Engineer: One arginine stands alone among the acidic, polar and hydrophobic side chains of this site, on a bacterial cytochrome c domain-containing protein. The binder is a nanobody, numbered sequentially along its chain rather than by an antibody scheme.

The target sequence: MRLHALLVITLVAACGEDVIGEDTAASCPPTDPPSFTNFGEAFFTSYCLDCHSQAKRGDDRNGAPVTIDFDTRSLVRENTSRIDKQAAFGPAAQNRLMPPSDHAAQPTDAERIRLGEYIGCEIGR

The starting nanobody: QVQLQESGGGLVQPGGSLRLSCAASGSIFSLYTMGWYRQDPGKGRELVALIARGGITNYAGSVKGRFTISRDNAKNTVYLEMSSLKPEDTAVYYCNARGFGDDTPPPTFWGQGTQVTVSS

The two are predicted to dock like this:
Amino acid sequence: MRLHALLVITLVAACGEDVIGEDTAASCPPTDPPSFTNFGEAFFTSYCLDCHSQAKRGDDRNGAPVTIDFDTRSLVRENTSRIDKQAAFGPAAQNRLMPPSDHAAQPTDAERIRLGEYIGCEIGR
Amino acid sequence: QVQLQESGGGLVQPGGSLRLSCAASGSIFSLYTMGWYRQDPGKGRELVALIARGGITNYAGSVKGRFTISRDNAKNTVYLEMSSLKPEDTAVYYCNARGFGDDTPPPTFWGQGTQVTVSS
Repeated sequence: MRLHALLVITLVAACGEDVIGEDTAASCPPTDPPSFTNFGEAFFTSYCLDCHSQAKRGDDRNGAPVTIDFDTRSLVRENTSRIDKQAAFGPAAQNRLMPPSDHAAQPTDAERIRLGEYIGCEIGR
Repeated sequence: QVQLQESGGGLVQPGGSLRLSCAASGSIFSLYTMGWYRQDPGKGRELVALIARGGITNYAGSVKGRFTISRDNAKNTVYLEMSSLKPEDTAVYYCNARGFGDDTPPPTFWGQGTQVTVSS
């Protein structure tokens, strides 16, 4: 006899960082490299700026630390190691910690590979 | 000062189509990532579609294959073509303009919203 229970789970998007992934070792490709303009603007707007924006305050940040934002290229560059270890794919790791699994939008595996390559370009390997 | 004005919302039956438009004042359009967000009562705004200033588009998984975003820089207008509409697409749809700078936080602009209701 199977017991059927309807469990209503209220999911709240959590943008905090309690777990750290691994360095992907991704590098900048020699041809058609991703840039902030041709890749980053769309990527960070799609997946990150809901929480990681200087325009967001208090509870609107959904737990994102107040100093971790991606509104500008300089802010992204200040956080390349964090972004890599939380969200990017590369030869040494496949990181899926951000966005949280209950976020409405999730990067594809191809987008995460491209993110790793973008990080490689920003840091010069 | 920038203003965004949405139009094209309304009541439509399931399976129907709508085209939303967002007209931007001034010349900021070509410098901005343009997007459509939607909001159910009591919830935050969710990204539906965006089109970056370089032309790259992205879509929420729930609308991919059914919605198409496009932009006309000469008319300072972004469009959302919505097809195969479902009751769960019912929401207020907002146009958004987001700029990116190297060092200075960019301004962000929102329209007033246009209601889309999908109901039989």

What do we have to go on?

Analyst: Every structure and every effect on binding here is a computed prediction, not a measurement. That arginine is the target's R73, on a surface of helices and loops. The starting nanobody, our first baseline, has no reliably modelled position on it.

Engineer: What does A to H at position 52, in CDR2, do?

Analyst: The mutant ranks lower than the baseline. Histidine puts a polar ring in place of a methyl group, but neither version docks convincingly, so no contact can explain the drop.

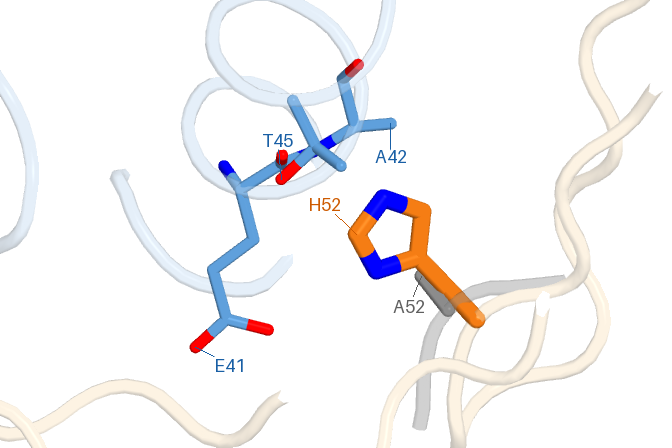
A to H at position 52 with target E41, A42 and T45; the old side chain is gray, the new one orange and the target's residues blue. Here and below, any dashes link polar atoms that lie close in one sampled model; the text counts only contacts that most of the models share.

Engineer: And L to T at position 50, also in CDR2?

Analyst: It underperforms in silico, so leucine stays. Threonine is shorter and more polar, and the lost hydrophobic surface may matter, but that is a guess while both poses are uncertain.

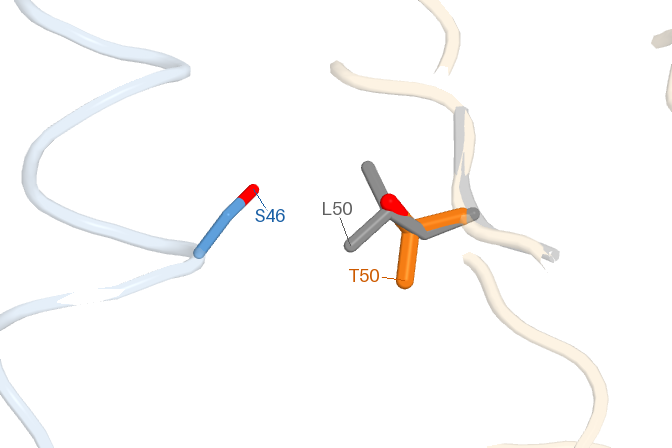
L to T at position 50 with target S46, the old binder superimposed on the new pose.

Engineer: How does I to Y at position 56 fare?

Analyst: It ranks about level with the baseline and is not kept. The aromatic ring in CDR2 leaves the nanobody's placement as unresolved as before.

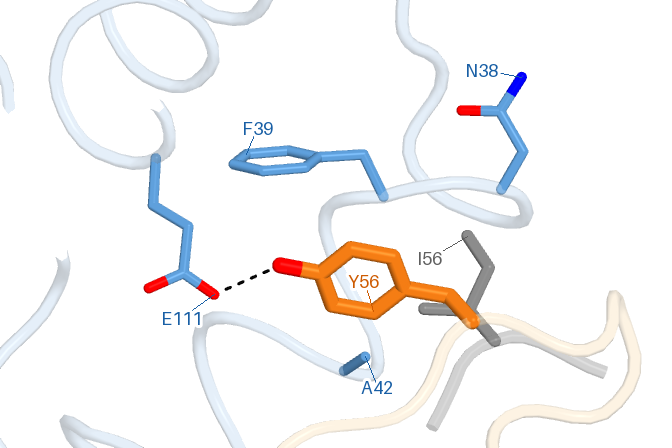
I to Y at position 56 with target N38, F39, A42 and E111.

Engineer: What about P to L at position 106, in CDR3?

Analyst: This mutant is a far better predicted binder and becomes the baseline. There is now a credible pose, yet the binder's L106 makes no lasting contact with the target. Proline restricts the backbone, so replacing it may let CDR3 take a shape that suits the site. The contacts alone don't explain the gain.

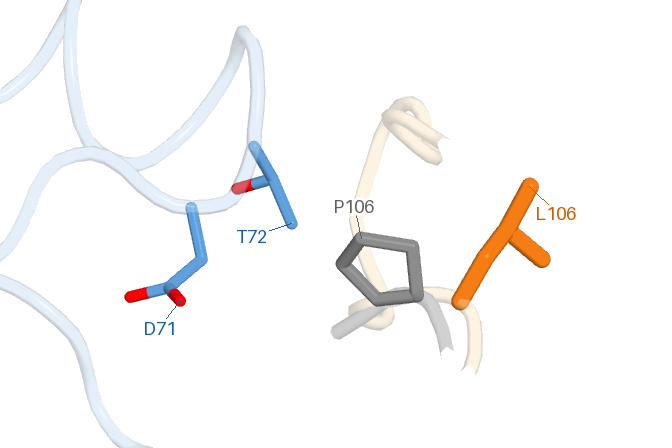
P to L at position 106 with target D71 and T72.

Engineer: Back in CDR2, what comes of G to S at position 54?

Analyst: The ranking hardly moves, and the baseline keeps its glycine, which has no consistent contact. Serine just grazes the target's T37 and N38. A small hydroxyl is compatible with those polar loop residues but seems to add little here.

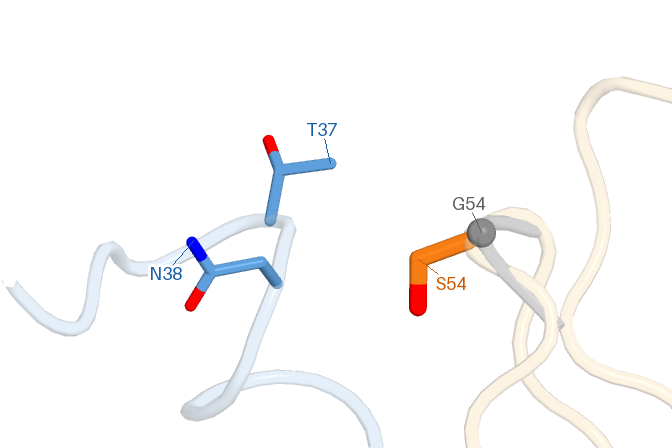
G to S at position 54 with target T37 and N38.

Engineer: And T to I at position 104, in CDR3?

Analyst: It is computed to be roughly neutral and is set aside. Both side chains only brush the target's T72, which probably explains why trading a hydroxyl for more hydrocarbon matters so little.

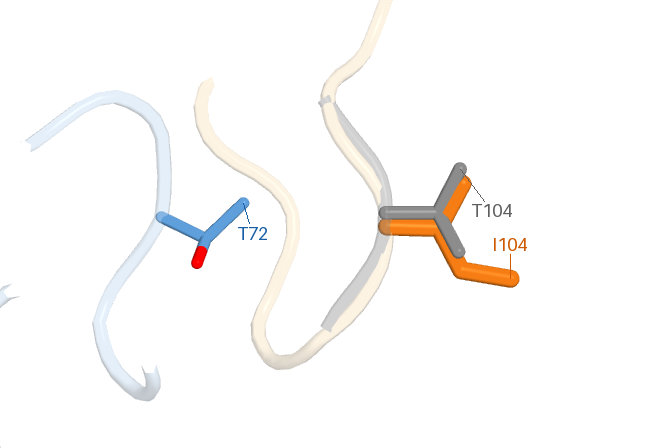
T to I at position 104 with target T72.

Engineer: What happens with G to S at position 54 together with G to S at position 101?

Analyst: The pair outperforms the baseline in silico by a wide margin, and both are carried forward. The binder's S54 again skims target T37 and N38. Position 101 hydrogen-bonds to target R73, backbone to backbone, as either glycine or serine. Elsewhere, binder T33, A52 and N58 come to rest against target T45, A42 and S46, respectively, while binder L50 loses its packing on S46.

Since the mutation at 54 is neutral alone, the gain appears to need S101, by itself or in combination. Serine is less flexible than glycine and may steady CDR3, helping the rest of the nanobody sit against the target's helix.

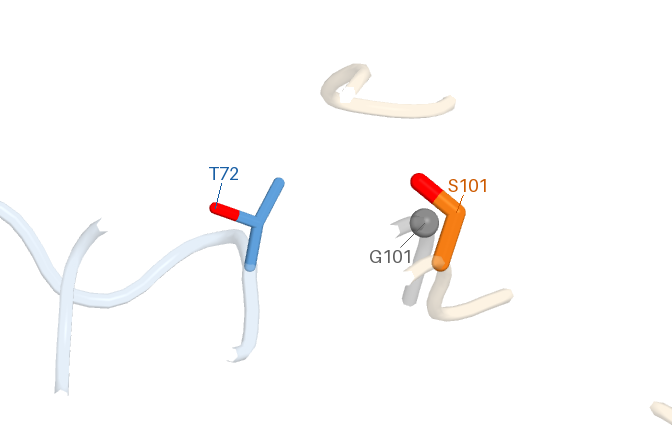
G to S at position 101 with target T72.

Engineer: How about A to I at position 52 with S to G at position 54?

Analyst: That mutant ranks far lower, and neither mutation is kept. Isoleucine lies against target A42 as alanine does, while glycine gives up the light touch on T37 and N38. Binder I56 shifts from target A42 to N38, and binder T33 and N58 no longer pack against T45 and S46.

A bulkier residue at 52 may push the neighboring positions off the helix, which would also fit the histidine result. With two mutations at once, though, the blame can't be assigned.

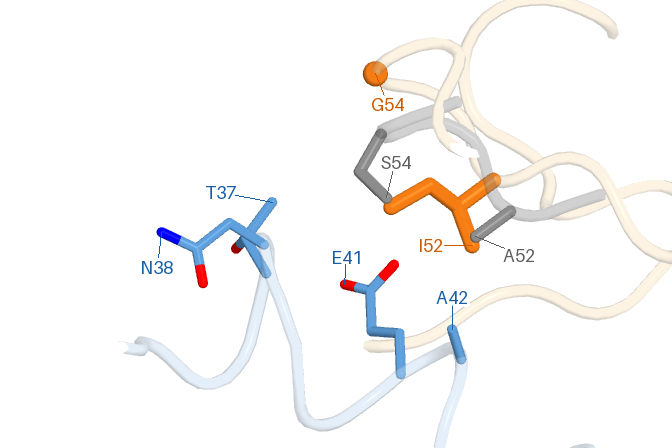
A to I at position 52 and S to G at position 54 with target T37, N38, E41 and A42.

Engineer: In CDR3, what of R to K at position 98 plus D to W at position 103?

Analyst: Together they are computed to be strongly unfavorable, so the baseline stands. The binder's R98 packs against target L49, whereas lysine only glances off T45, L49 and D71. Binder D103 hydrogen-bonds to target S74, and tryptophan merely leans on it. Also gone are binder A52's contact with target A42, N58's hydrogen bond to target Y47 and A60's contact with target A104.

Lysine keeps the charge but lacks arginine's broad, flat end, and tryptophan cannot accept a hydrogen bond as a carboxylate does. Either could be responsible.

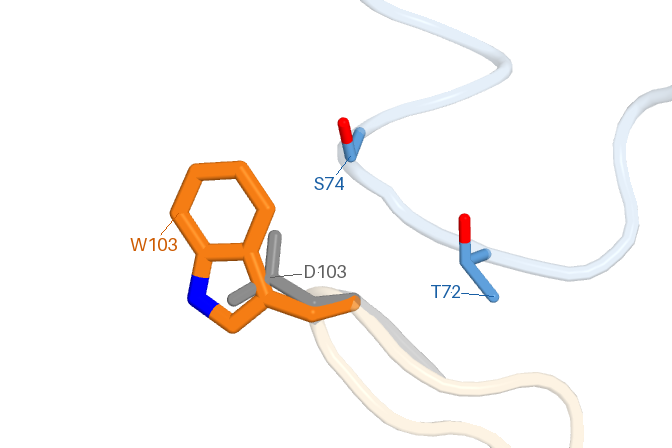
D to W at position 103 with target T72 and S74.

Engineer: What does S to R at position 54 give?

Analyst: A poorer predicted binder, so serine remains. Arginine packs against target T37, and the binder's framework E46 reaches target A104. However, binder A52 leaves target A42, and binder N58 loses its hydrogen bond to Y47. The long side chain seems to gain a local contact at the cost of the fit across CDR2.

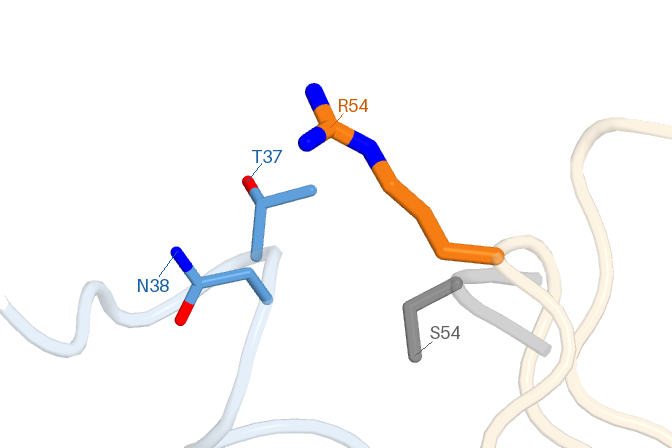
S to R at position 54 with target T37 and N38.

Engineer: And T to I at position 57, in the same loop?

Analyst: The mutation is computed to be favorable and joins the baseline. Neither residue is in sustained contact with the target. Binder E46 gains packing on target A104, while binder T33 loses it on T45. The effect is presumably indirect, perhaps through how the loop is supported, and these contacts don't settle it.

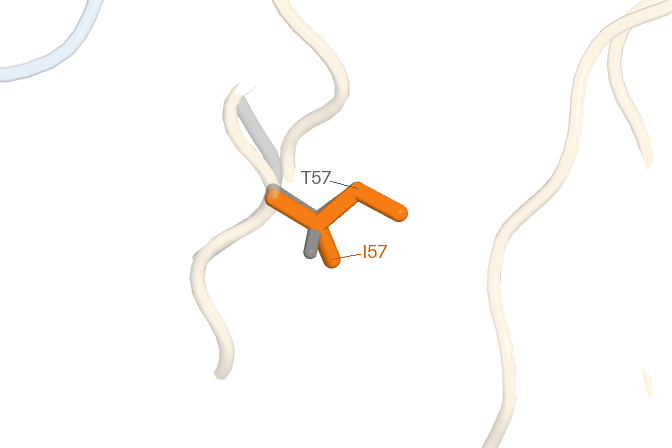
T to I at position 57, with no target residue near enough to be drawn.

Engineer: Where does F to L at position 100 with S to N at position 101 land?

Analyst: It ranks much lower, and both mutations are dropped. The binder's F100 nestles against target F36, E41, L49 and D71, while leucine retains only E41. At 101, serine in this baseline and asparagine in the mutant both lightly touch target F36, T72 and R73.

The visible loss is at 100, where a broad ring can reach the hydrophobic F36 and L49 and the smaller leucine apparently cannot. That is the likelier cause, although asparagine may contribute.

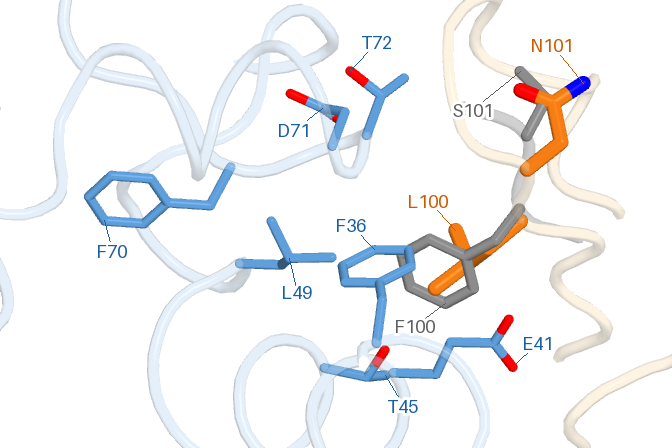
F to L at position 100 and S to N at position 101 with target F36, E41, T45, L49, F70, D71 and T72.

Engineer: What about Y to F at position 59 with G to L at position 99?

Analyst: The mutant outperforms the baseline in silico and replaces it. Either ring at binder position 59 only skirts target A105, and position 99 has no persistent contact before or after. Binder T33 regains its place against target T45. Removing a hydroxyl or stiffening CDR3 could help indirectly, but this pair doesn't separate the two.

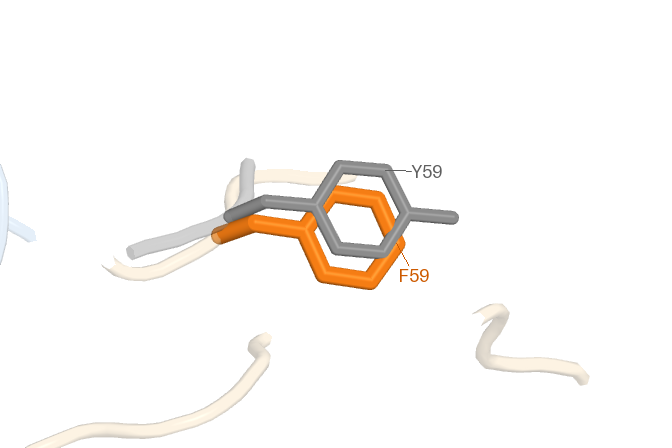
Y to F at position 59, with no target residue within drawing range.

Engineer: And L to T at position 99?

Analyst: Its rank is essentially unchanged, and leucine stays. Neither side chain engages the target, though binder T33 slips off target T45. So leucine itself appears unnecessary at 99, and that T33 contact seems to count for little by itself.

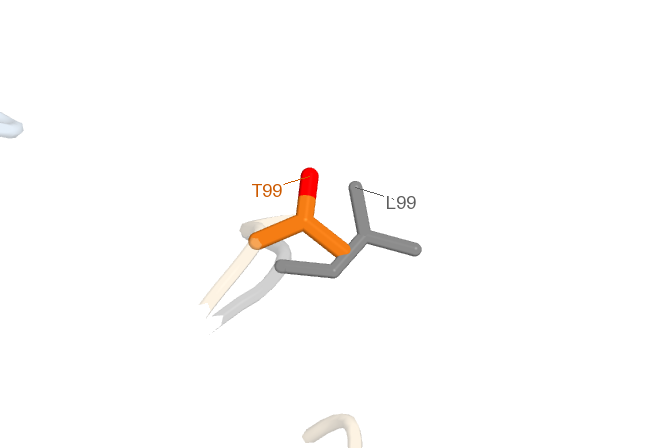
L to T at position 99, with no target residue close enough to appear.

Engineer: How does F to M at position 59 do?

Analyst: It underperforms the baseline in silico and is not adopted. Methionine loses the faint contact with target A105, and the neighboring binder N58 loses its hydrogen bond to target Y47. A rigid ring at 59 may help hold N58 in position, since that bond is present with both tyrosine and phenylalanine.

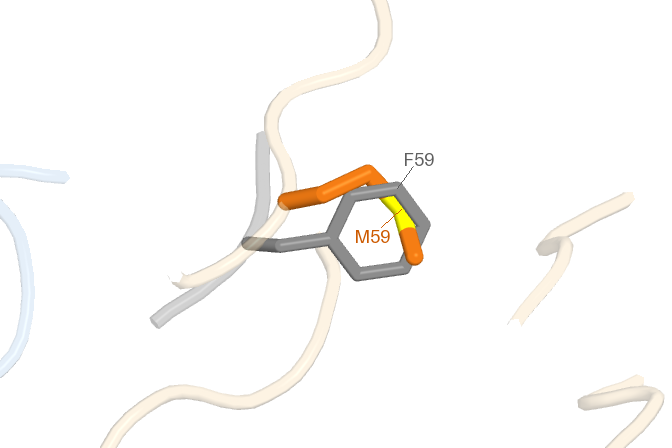
F to M at position 59, with no target residue drawn nearby.

Engineer: Which design comes out best overall?

Analyst: The one carrying S54, I57, F59, L99, S101 and L106. It is a far better predicted binder than the start, with a confidently modelled interface.

Its sequence: QVQLQESGGGLVQPGGSLRLSCAASGSIFSLYTMGWYRQDPGKGRELVALIARSGIINFAGSVKGRFTISRDNAKNTVYLEMSSLKPEDTAVYYCNARLFSDDTPLPTFWGQGTQVTVSS

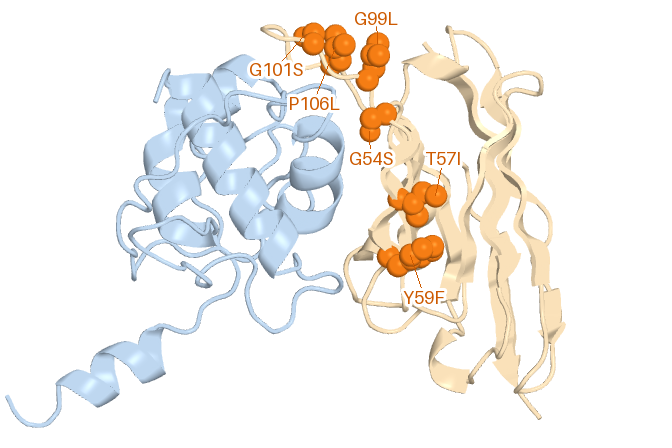
The whole final complex, with the target pale blue, the binder pale orange and side chains that differ from the start as orange spheres.

Engineer: So what does this target want from a binder?

Analyst: In CDR3, the predictions favor an aromatic ring at 100 against target F36, E41, L49 and D71, an arginine at 98 against L49, and a hydrogen-bond acceptor such as D103 for S74. Those preferences come from paired mutations, so each is tentative. In the final model, binder D102 makes backbone hydrogen bonds with target R73 and S74, and binder P105 packs against target Q54 and T72.

Along the helix, they favor hydrophobic L50 against target A42, T45 and S46, a small A52 against A42, and a small polar S54 beside N38. Binder R53 forms a salt bridge with target E41, and N58 hydrogen-bonds to target S46 and Y47. The framework helps too, with binder L47 on target S46 and binder E46, A60 and G61 at target A104.

Positions with little direct contact also matter, probably through loop shape: the predictions favor leucine over proline at 106, serine over glycine at 101 alongside S54, isoleucine at 57 and a ring at 59. They disfavor bulk at 52 or 54, a smaller side chain at 50 or 100, and mutations that cost N58 its hydrogen bond to the target's Y47.